The target is a DUF3887 domain-containing protein from Hymenobacter.

Target sequence: MKKLLLFALLSLLTLPAYCQMDHTTLVELFFTEYTALGPDKALEHLYATSAAPQRNRAAFEQQRAALRQLTPEAVGRYYGRQLLRTDGLSWNLAASSYLVRFEQQPVRFTFTFYKANDRWGLYSFKVDTDLAEELTERLRLNYPLVEIRQP

Starting minibinder: NNSSSSSSSLLNKIKLAIVRAIVKVMQEYIEEEEKKAREKGFSEEEVERLKEELKEKLDEFLEPVKKILFP

Backbone model:
Amino acid sequence: MKKLLLFALLSLLTLPAYCQMDHTTLVELFFTEYTALGPDKALEHLYATSAAPQRNRAAFEQQRAALRQLTPEAVGRYYGRQLLRTDGLSWNLAASSYLVRFEQQPVRFTFTFYKANDRWGLYSFKVDTDLAEELTERLRLNYPLVEIRQP
Amino acid sequence: NNSSSSSSSLLNKIKLAIVRAIVKVMQEYIEEEEKKAREKGFSEEEVERLKEELKEKLDEFLEPVKKILFP
Repeated sequence: MKKLLLFALLSLLTLPAYCQMDHTTLVELFFTEYTALGPDKALEHLYATSAAPQRNRAAFEQQRAALRQLTPEAVGRYYGRQLLRTDGLSWNLAASSYLVRFEQQPVRFTFTFYKANDRWGLYSFKVDTDLAEELTERLRLNYPLVEIRQP
Repeated sequence: NNSSSSSSSLLNKIKLAIVRAIVKVMQEYIEEEEKKAREKGFSEEEVERLKEELKEKLDEFLEPVKKILFP
């Protein structure tokens, strides 16, 4: 009993420098806030983790506008998300992409994160709402019956 | 196994669970207040304004909590 309390206390003393949110936790917090606070607040808080928020202001506002268009009237109810792909490109750069399930259409959210020293921050965020052309082209190119020859 | 990565991951999951518990309690409170407002005859516009006010209070409460948990 005292060993658990001592471990917890020692963890608190050492963890301000070590207990930074990893990129997975940043995404989980984003989706928690997305459902609780709405897309504007969730994205604002995620963007605040960026090391250079002024540099990417125009791109941020473009994606914020895209998120605002995902209203219940436009896409229906939010039903959840699922991870499509994650890629730890290095110890300091990571990317993940999510299928976000709305009643009336799929949407893809893609996050990249950068850790310059010891703190992960958002590097880029992108919303993709027009997936139909991409999916159709993938089937055309990868359909076994039409892919007869390989070089 | 005593590396910082394993301990940091578990601690982050615990901290995230705390935030999620707060969010869940506050979302249930907001839903209750919506229901009460509709029972009193508030318009949908008034209900939406109430929801946004309550979400703003949730955001204001969460910010210092997040600063404590993830400094």

All structures and changes in binding described here are computed predictions, not laboratory measurements.

The starting design is the first template, the best design so far, against which a candidate is judged. What does Leu11→Gln do in the binder's first helix?

Result: Predicted affinity stays about the same. Leu11 packs against the target's Cys19, whereas the polar glutamine only grazes the neighbouring Tyr18. Giving up that hydrophobic contact costs nothing evident, which suggests it carries little of the interface. The template keeps Leu11.

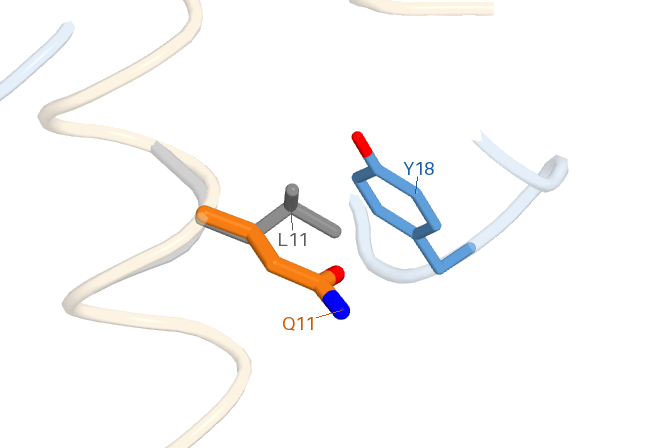
Leu11→Gln near the target's Tyr18, with the old binder laid onto the new pose; in the close-ups the old side chain is gray, the new one orange and target residues blue. Here and below, any dashes link polar atoms that lie close in one sampled model; some don't hold up in repeat predictions, and the text doesn't count them.

How does a candidate with Glu63→Gln, in the second helix, compare?

Result: It is a better predicted binder. Glu63 packs against and hydrogen-bonds to the target's His45, but it also puts a negative charge close to the target's Glu33. Glutamine has nearly the same shape, carries no charge and can donate hydrogen bonds. It keeps both interactions with His45 and adds a hydrogen bond to Glu33, so the gain probably comes from turning a repulsion into an attraction.

Nearby, the binder's Val19 and Phe70 come to rest on the target's Leu29, while the binder's Lys66 loses its packing there and its hydrogen bond to His45. This candidate becomes the template.

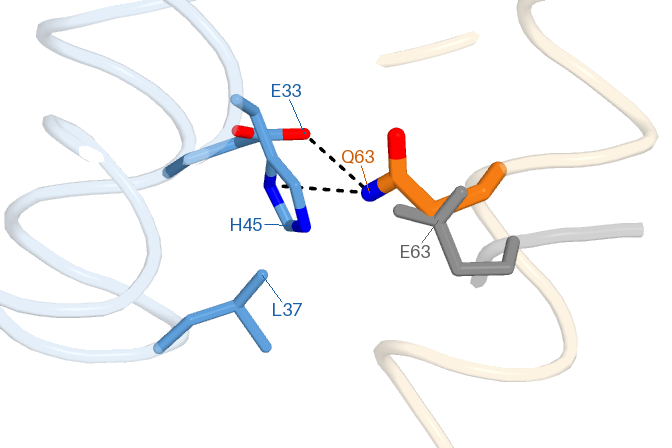
Glu63→Gln with the target's Glu33, Leu37 and His45.

What follows from Asp59→Glu, one turn earlier in the same helix?

Result: Predicted affinity falls sharply. Asp59 packs against the target's Leu37 and Lys41, forms a salt bridge with Lys41 and hydrogen-bonds to His45. Glutamate retains all of this and even adds packing on His45, so the contacts do not explain the drop. One possibility is that the site suits aspartate's short reach, and an extra methylene can make the same bonds only with strain. Asp59 stays.

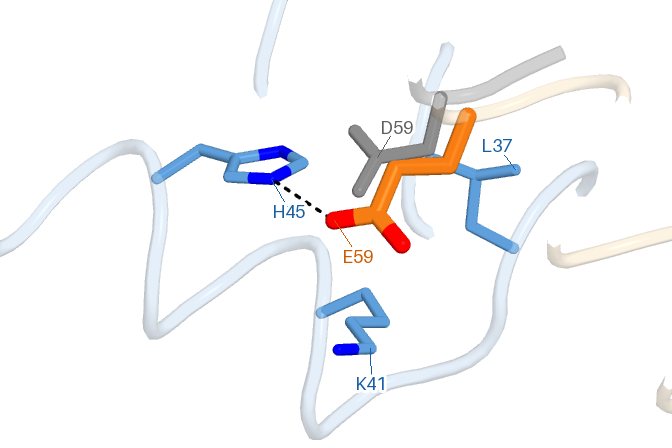
Asp59→Glu with the target's Leu37, Lys41 and His45.

Is Lys55→Phe, also in the second helix, expected to help or hurt?

Result: It is expected to hurt. In the template, Lys55 only brushes the target's Ala36 and Leu37, and the aromatic ring gets no more purchase on them. Elsewhere, the binder's Phe61 and Ile68 gain packing on the target's Leu6 and Leu13 respectively, while the binder's Gln27 comes off Ala36. The cause is uncertain, but a large hydrophobic group left mostly unburied may suit this edge less well than a flexible, charged one. The change is dropped.

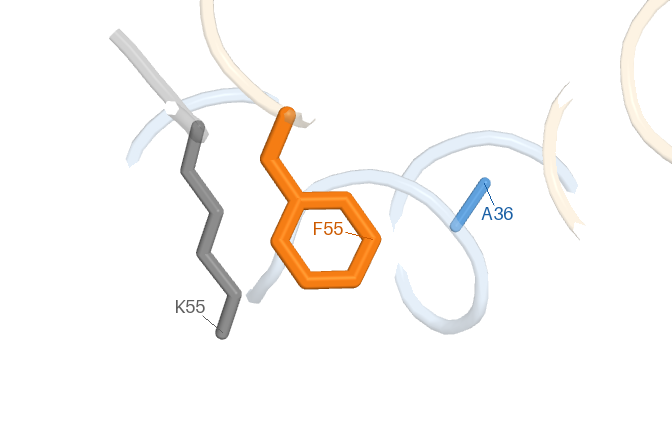
Lys55→Phe beside the target's Ala36.

Proline lacks the backbone NH that normally bonds within a helix. What does Pro64→Ile do in the second helix?

Result: The candidate scores about level with the template. Neither residue makes lasting contact with the target, and any effect on the helix itself does not show in predicted binding. Pro64 is retained.

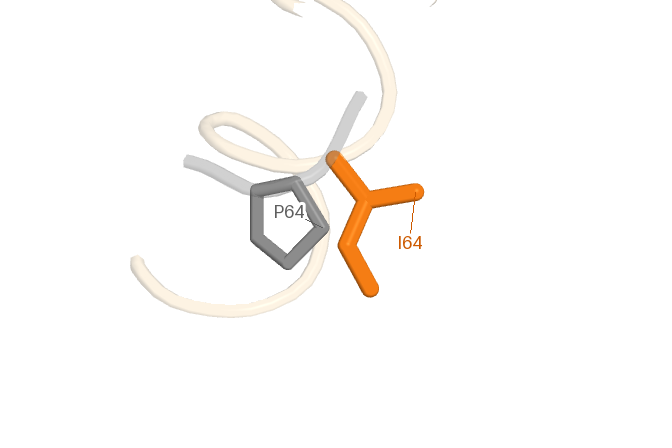
Pro64→Ile, with no target residue close enough to draw.

What about Ser7→Ala, near the start of the first helix?

Result: Predicted affinity is essentially unchanged. Alanine generally favors helices more than serine does, but neither side chain engages the target from here. The template keeps serine.

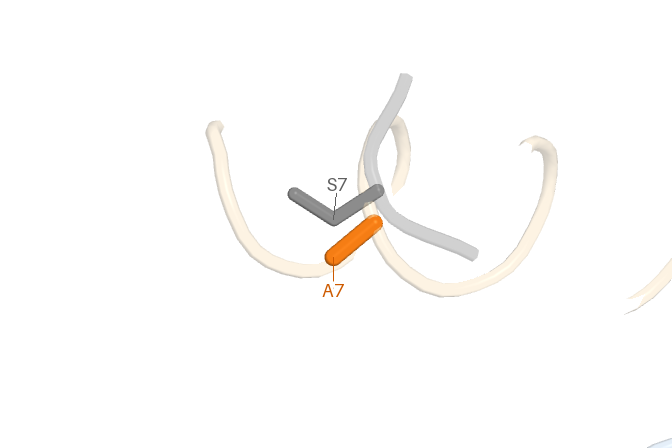
Ser7→Ala, with no target residue within drawing range.

How does Phe70→Trp fare in the binder's C-terminal loop?

Result: Predicted affinity rises. Phe70 lies against the target's Met21, Thr25 and Leu29, and tryptophan packs on the same residues. The partners alone therefore do not account for the gain. A reasonable inference is that the broader indole ring covers this largely nonpolar patch more fully. Trp70 joins Gln63 in the new template.

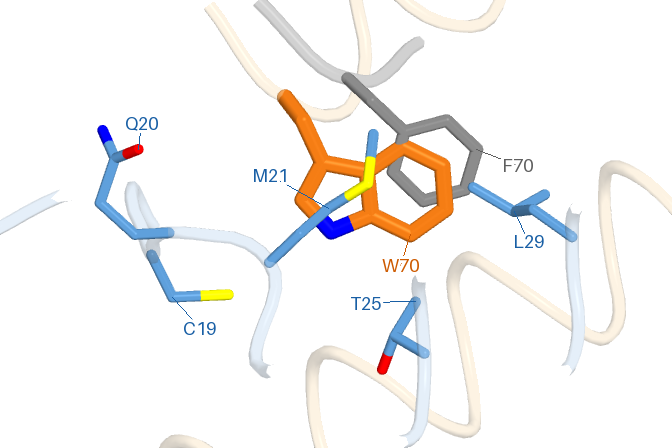
Phe70→Trp with the target's Cys19, Gln20, Met21, Thr25 and Leu29.

What is the effect of Val25→Ile in the first helix?

Result: The change is expected neither to help nor to hurt. Both branched, hydrophobic side chains pack against the target's Leu5. The binder's Leu11 also picks up a contact with the target's Pro16, but neither this nor the added carbon brings a discernible benefit. Val25 remains.

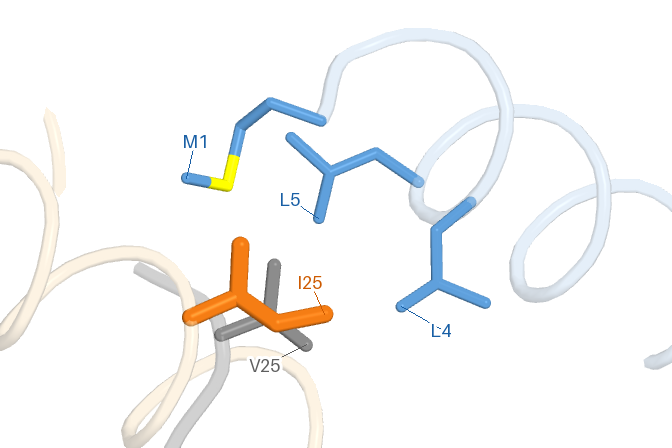
Val25→Ile with the target's Met1, Leu4 and Leu5.

Further along that helix, how does Lys35→Arg compare?

Result: The candidate is on a par with the template by the score. The positive charge is conserved, and arginine's extra hydrogen-bond donors find no steady partner on the target, just as lysine has none. The change is not adopted.

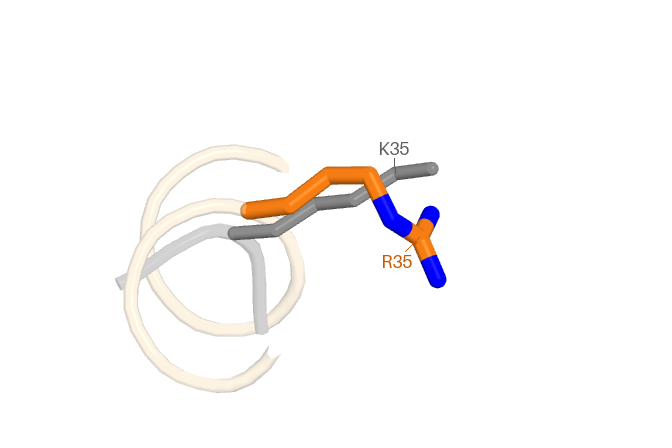
Lys35→Arg, with no target residue near enough to show.

What happens with Leu62→Trp in the second helix?

Result: This candidate is a poorer predicted binder. Leu62 makes only glancing contact with the target's Glu33, whereas tryptophan hydrogen-bonds to it. The surrounding packing shifts, however. The binder's Leu16 and Trp70 both lose the target's Leu29, and the binder's Leu58 loses the target's Leu37. In exchange, the binder's Asn12 and Leu16 meet the target's Thr25, and the binder's Met26 meets Leu37.

The bulky ring seems to disturb a hydrophobic fit that is worth more than the new contacts. Leu62 is kept.

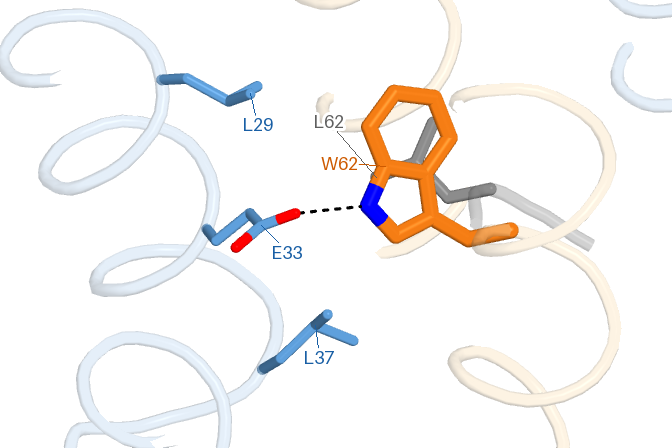
Leu62→Trp with the target's Leu29, Glu33 and Leu37.

Does Lys51→Arg, earlier in the second helix, alter the prediction?

Result: Predicted affinity holds steady. Neither basic side chain reaches the target consistently. Packing between the binder's Leu11 and the target's Pro16 appears again, and again no gain comes with it. The template is unchanged.

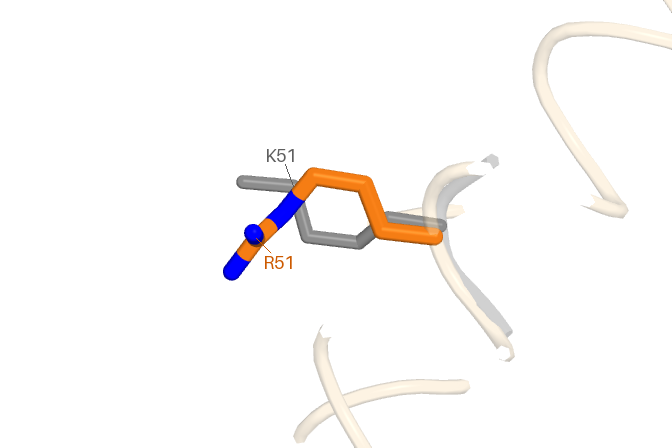
Lys51→Arg, with no target residue close enough to draw.

How does Ser8→Ala do in the first helix?

Result: It scores much the same as the template. Serine and alanine both just skim the target's Cys19, so the hydroxyl appears dispensable. Here too the binder's Leu11 gains the target's Pro16 to no evident effect. Ser8 stays.

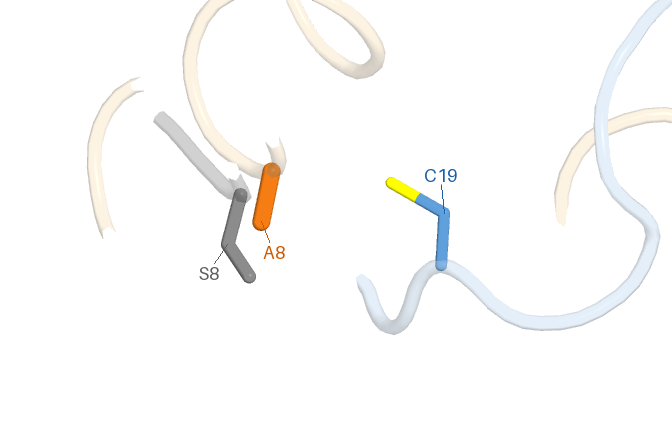
Ser8→Ala beside the target's Cys19.

Back in the C-terminal loop, what does Trp70→Lys do?

Result: The candidate is far inferior by the score. Tryptophan rests on the target's Met21, Thr25 and Leu29, but with lysine the binder can no longer be placed with confidence, so its new contacts cannot be trusted. A slender, charged side chain is probably a poor substitute for a flat ring on this patch. Taken together, phenylalanine, tryptophan and lysine suggest that position 70 is an anchor that rewards broad nonpolar surface. Trp70 is retained.

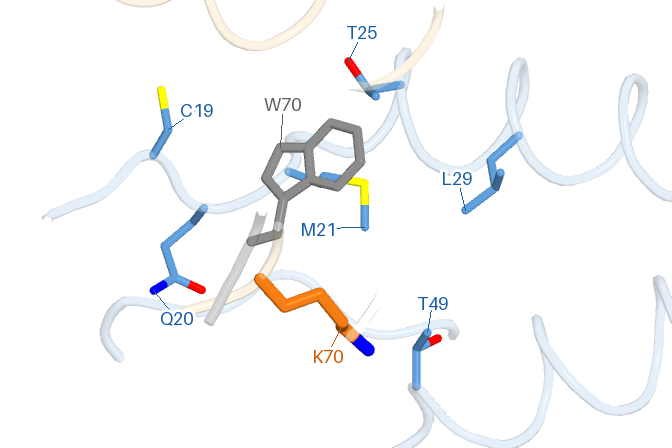
Trp70→Lys with the target's Cys19, Gln20, Met21, Thr25, Leu29 and Thr49.

Lys57→Glu reverses a charge in the second helix. What is the outcome?

Result: There is no appreciable shift in predicted affinity. Neither residue has a persistent partner on the target, which likely explains why the sign of the charge matters so little here. The template keeps lysine.

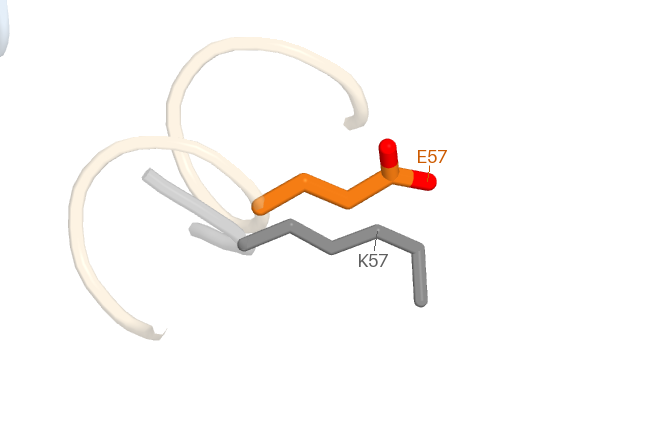
Lys57→Glu, with no target residue within drawing range.

How does Ser7→Ala in the first helix fare now that the template carries Trp70?

Result: Once more it scores level with the template. Position 7 still makes no steady contact with the target as either residue, and the change is left out.

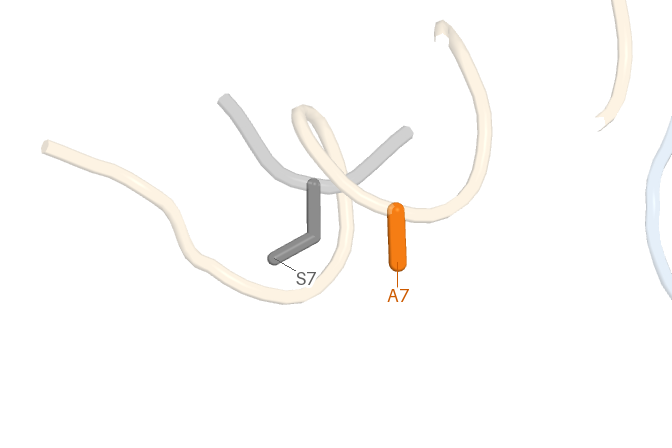
Ser7→Ala again, with no target residue near enough to show.

What comes of Ile68→Leu at the end of the second helix?

Result: The candidate is neither a better nor a poorer predicted binder. Ile68 packs against the target's Leu13, while its isomer leucine only lightly meets the target's Leu12. The Leu13 contact thus appears to contribute little. Ile68 remains.

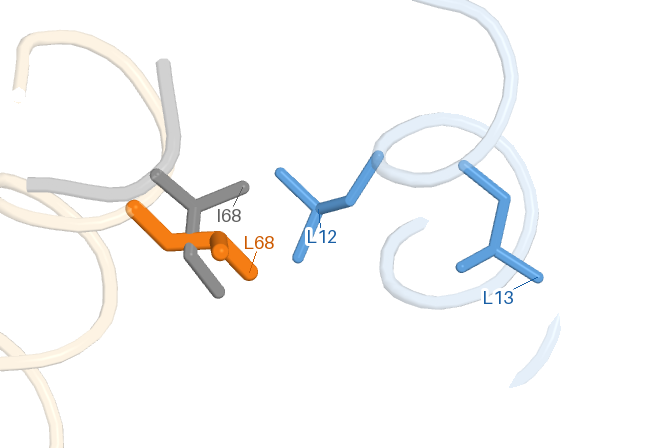
Ile68→Leu with the target's Leu12 and Leu13.

What does Phe61→Met do in the same helix?

Result: Predicted affinity hardly moves. A flexible hydrophobic chain replaces a rigid ring, but neither holds a consistent contact with the target. Phe61 is kept.

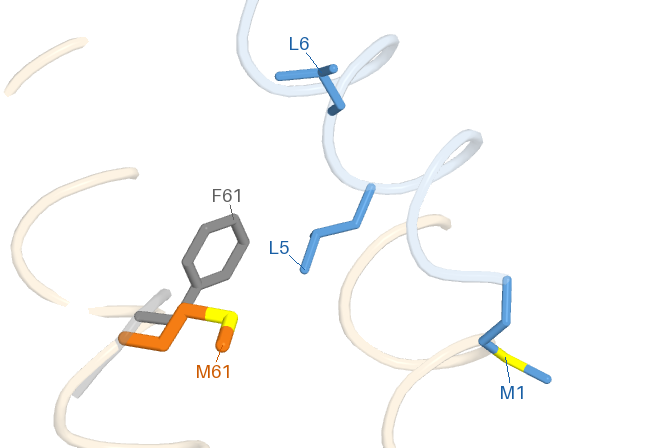
Phe61→Met with the target's Met1, Leu5 and Leu6.

The best design overall carries Glu63→Gln + Phe70→Trp. It is a far better predicted binder than the starting design, and its interface is modelled with confidence.

Final sequence: NNSSSSSSSLLNKIKLAIVRAIVKVMQEYIEEEEKKAREKGFSEEEVERLKEELKEKLDEFLQPVKKILWP

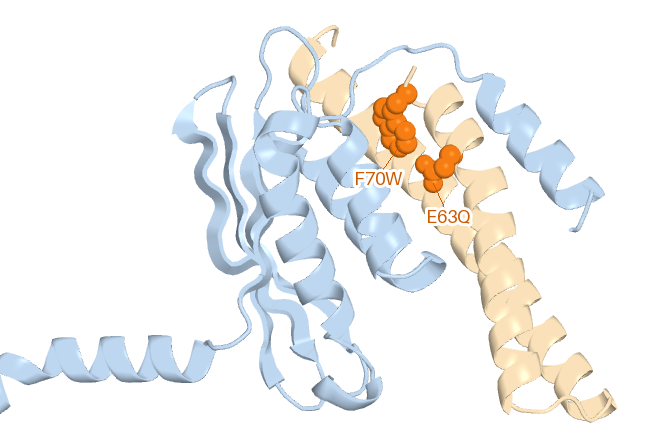
The whole final complex, with the target pale blue, the binder pale orange and the side chains that differ from the start as orange spheres.

For this target, the predictions favor a large aromatic residue at binder position 70, tryptophan over phenylalanine, lying on the target's Met21, Thr25 and Leu29. At position 63 they favor neutral glutamine, which can hydrogen-bond to both Glu33 and His45 of the target. At position 59 they favor the short acid aspartate, paired with the target's Lys41 and His45.

Other modelled contacts surround these, though no change tests them directly. The binder's Leu16 and Val19 pack on the target's Leu29, its Val23 and Gln27 on Ala36, and its Leu58 on Leu37. Salt bridges join the binder's Arg20, Glu56 and Lys66 to the target's Glu28, Lys41 and Glu33 respectively.

The predictions argue against lysine at binder position 70, a negative charge at 63, a longer acid at 59, tryptophan at 62 and phenylalanine at 55. The changes tried at peripheral or non-contacting positions (7, 8, 11, 25, 35, 51, 57, 61, 64 and 68) are tolerated but bring no predicted gain.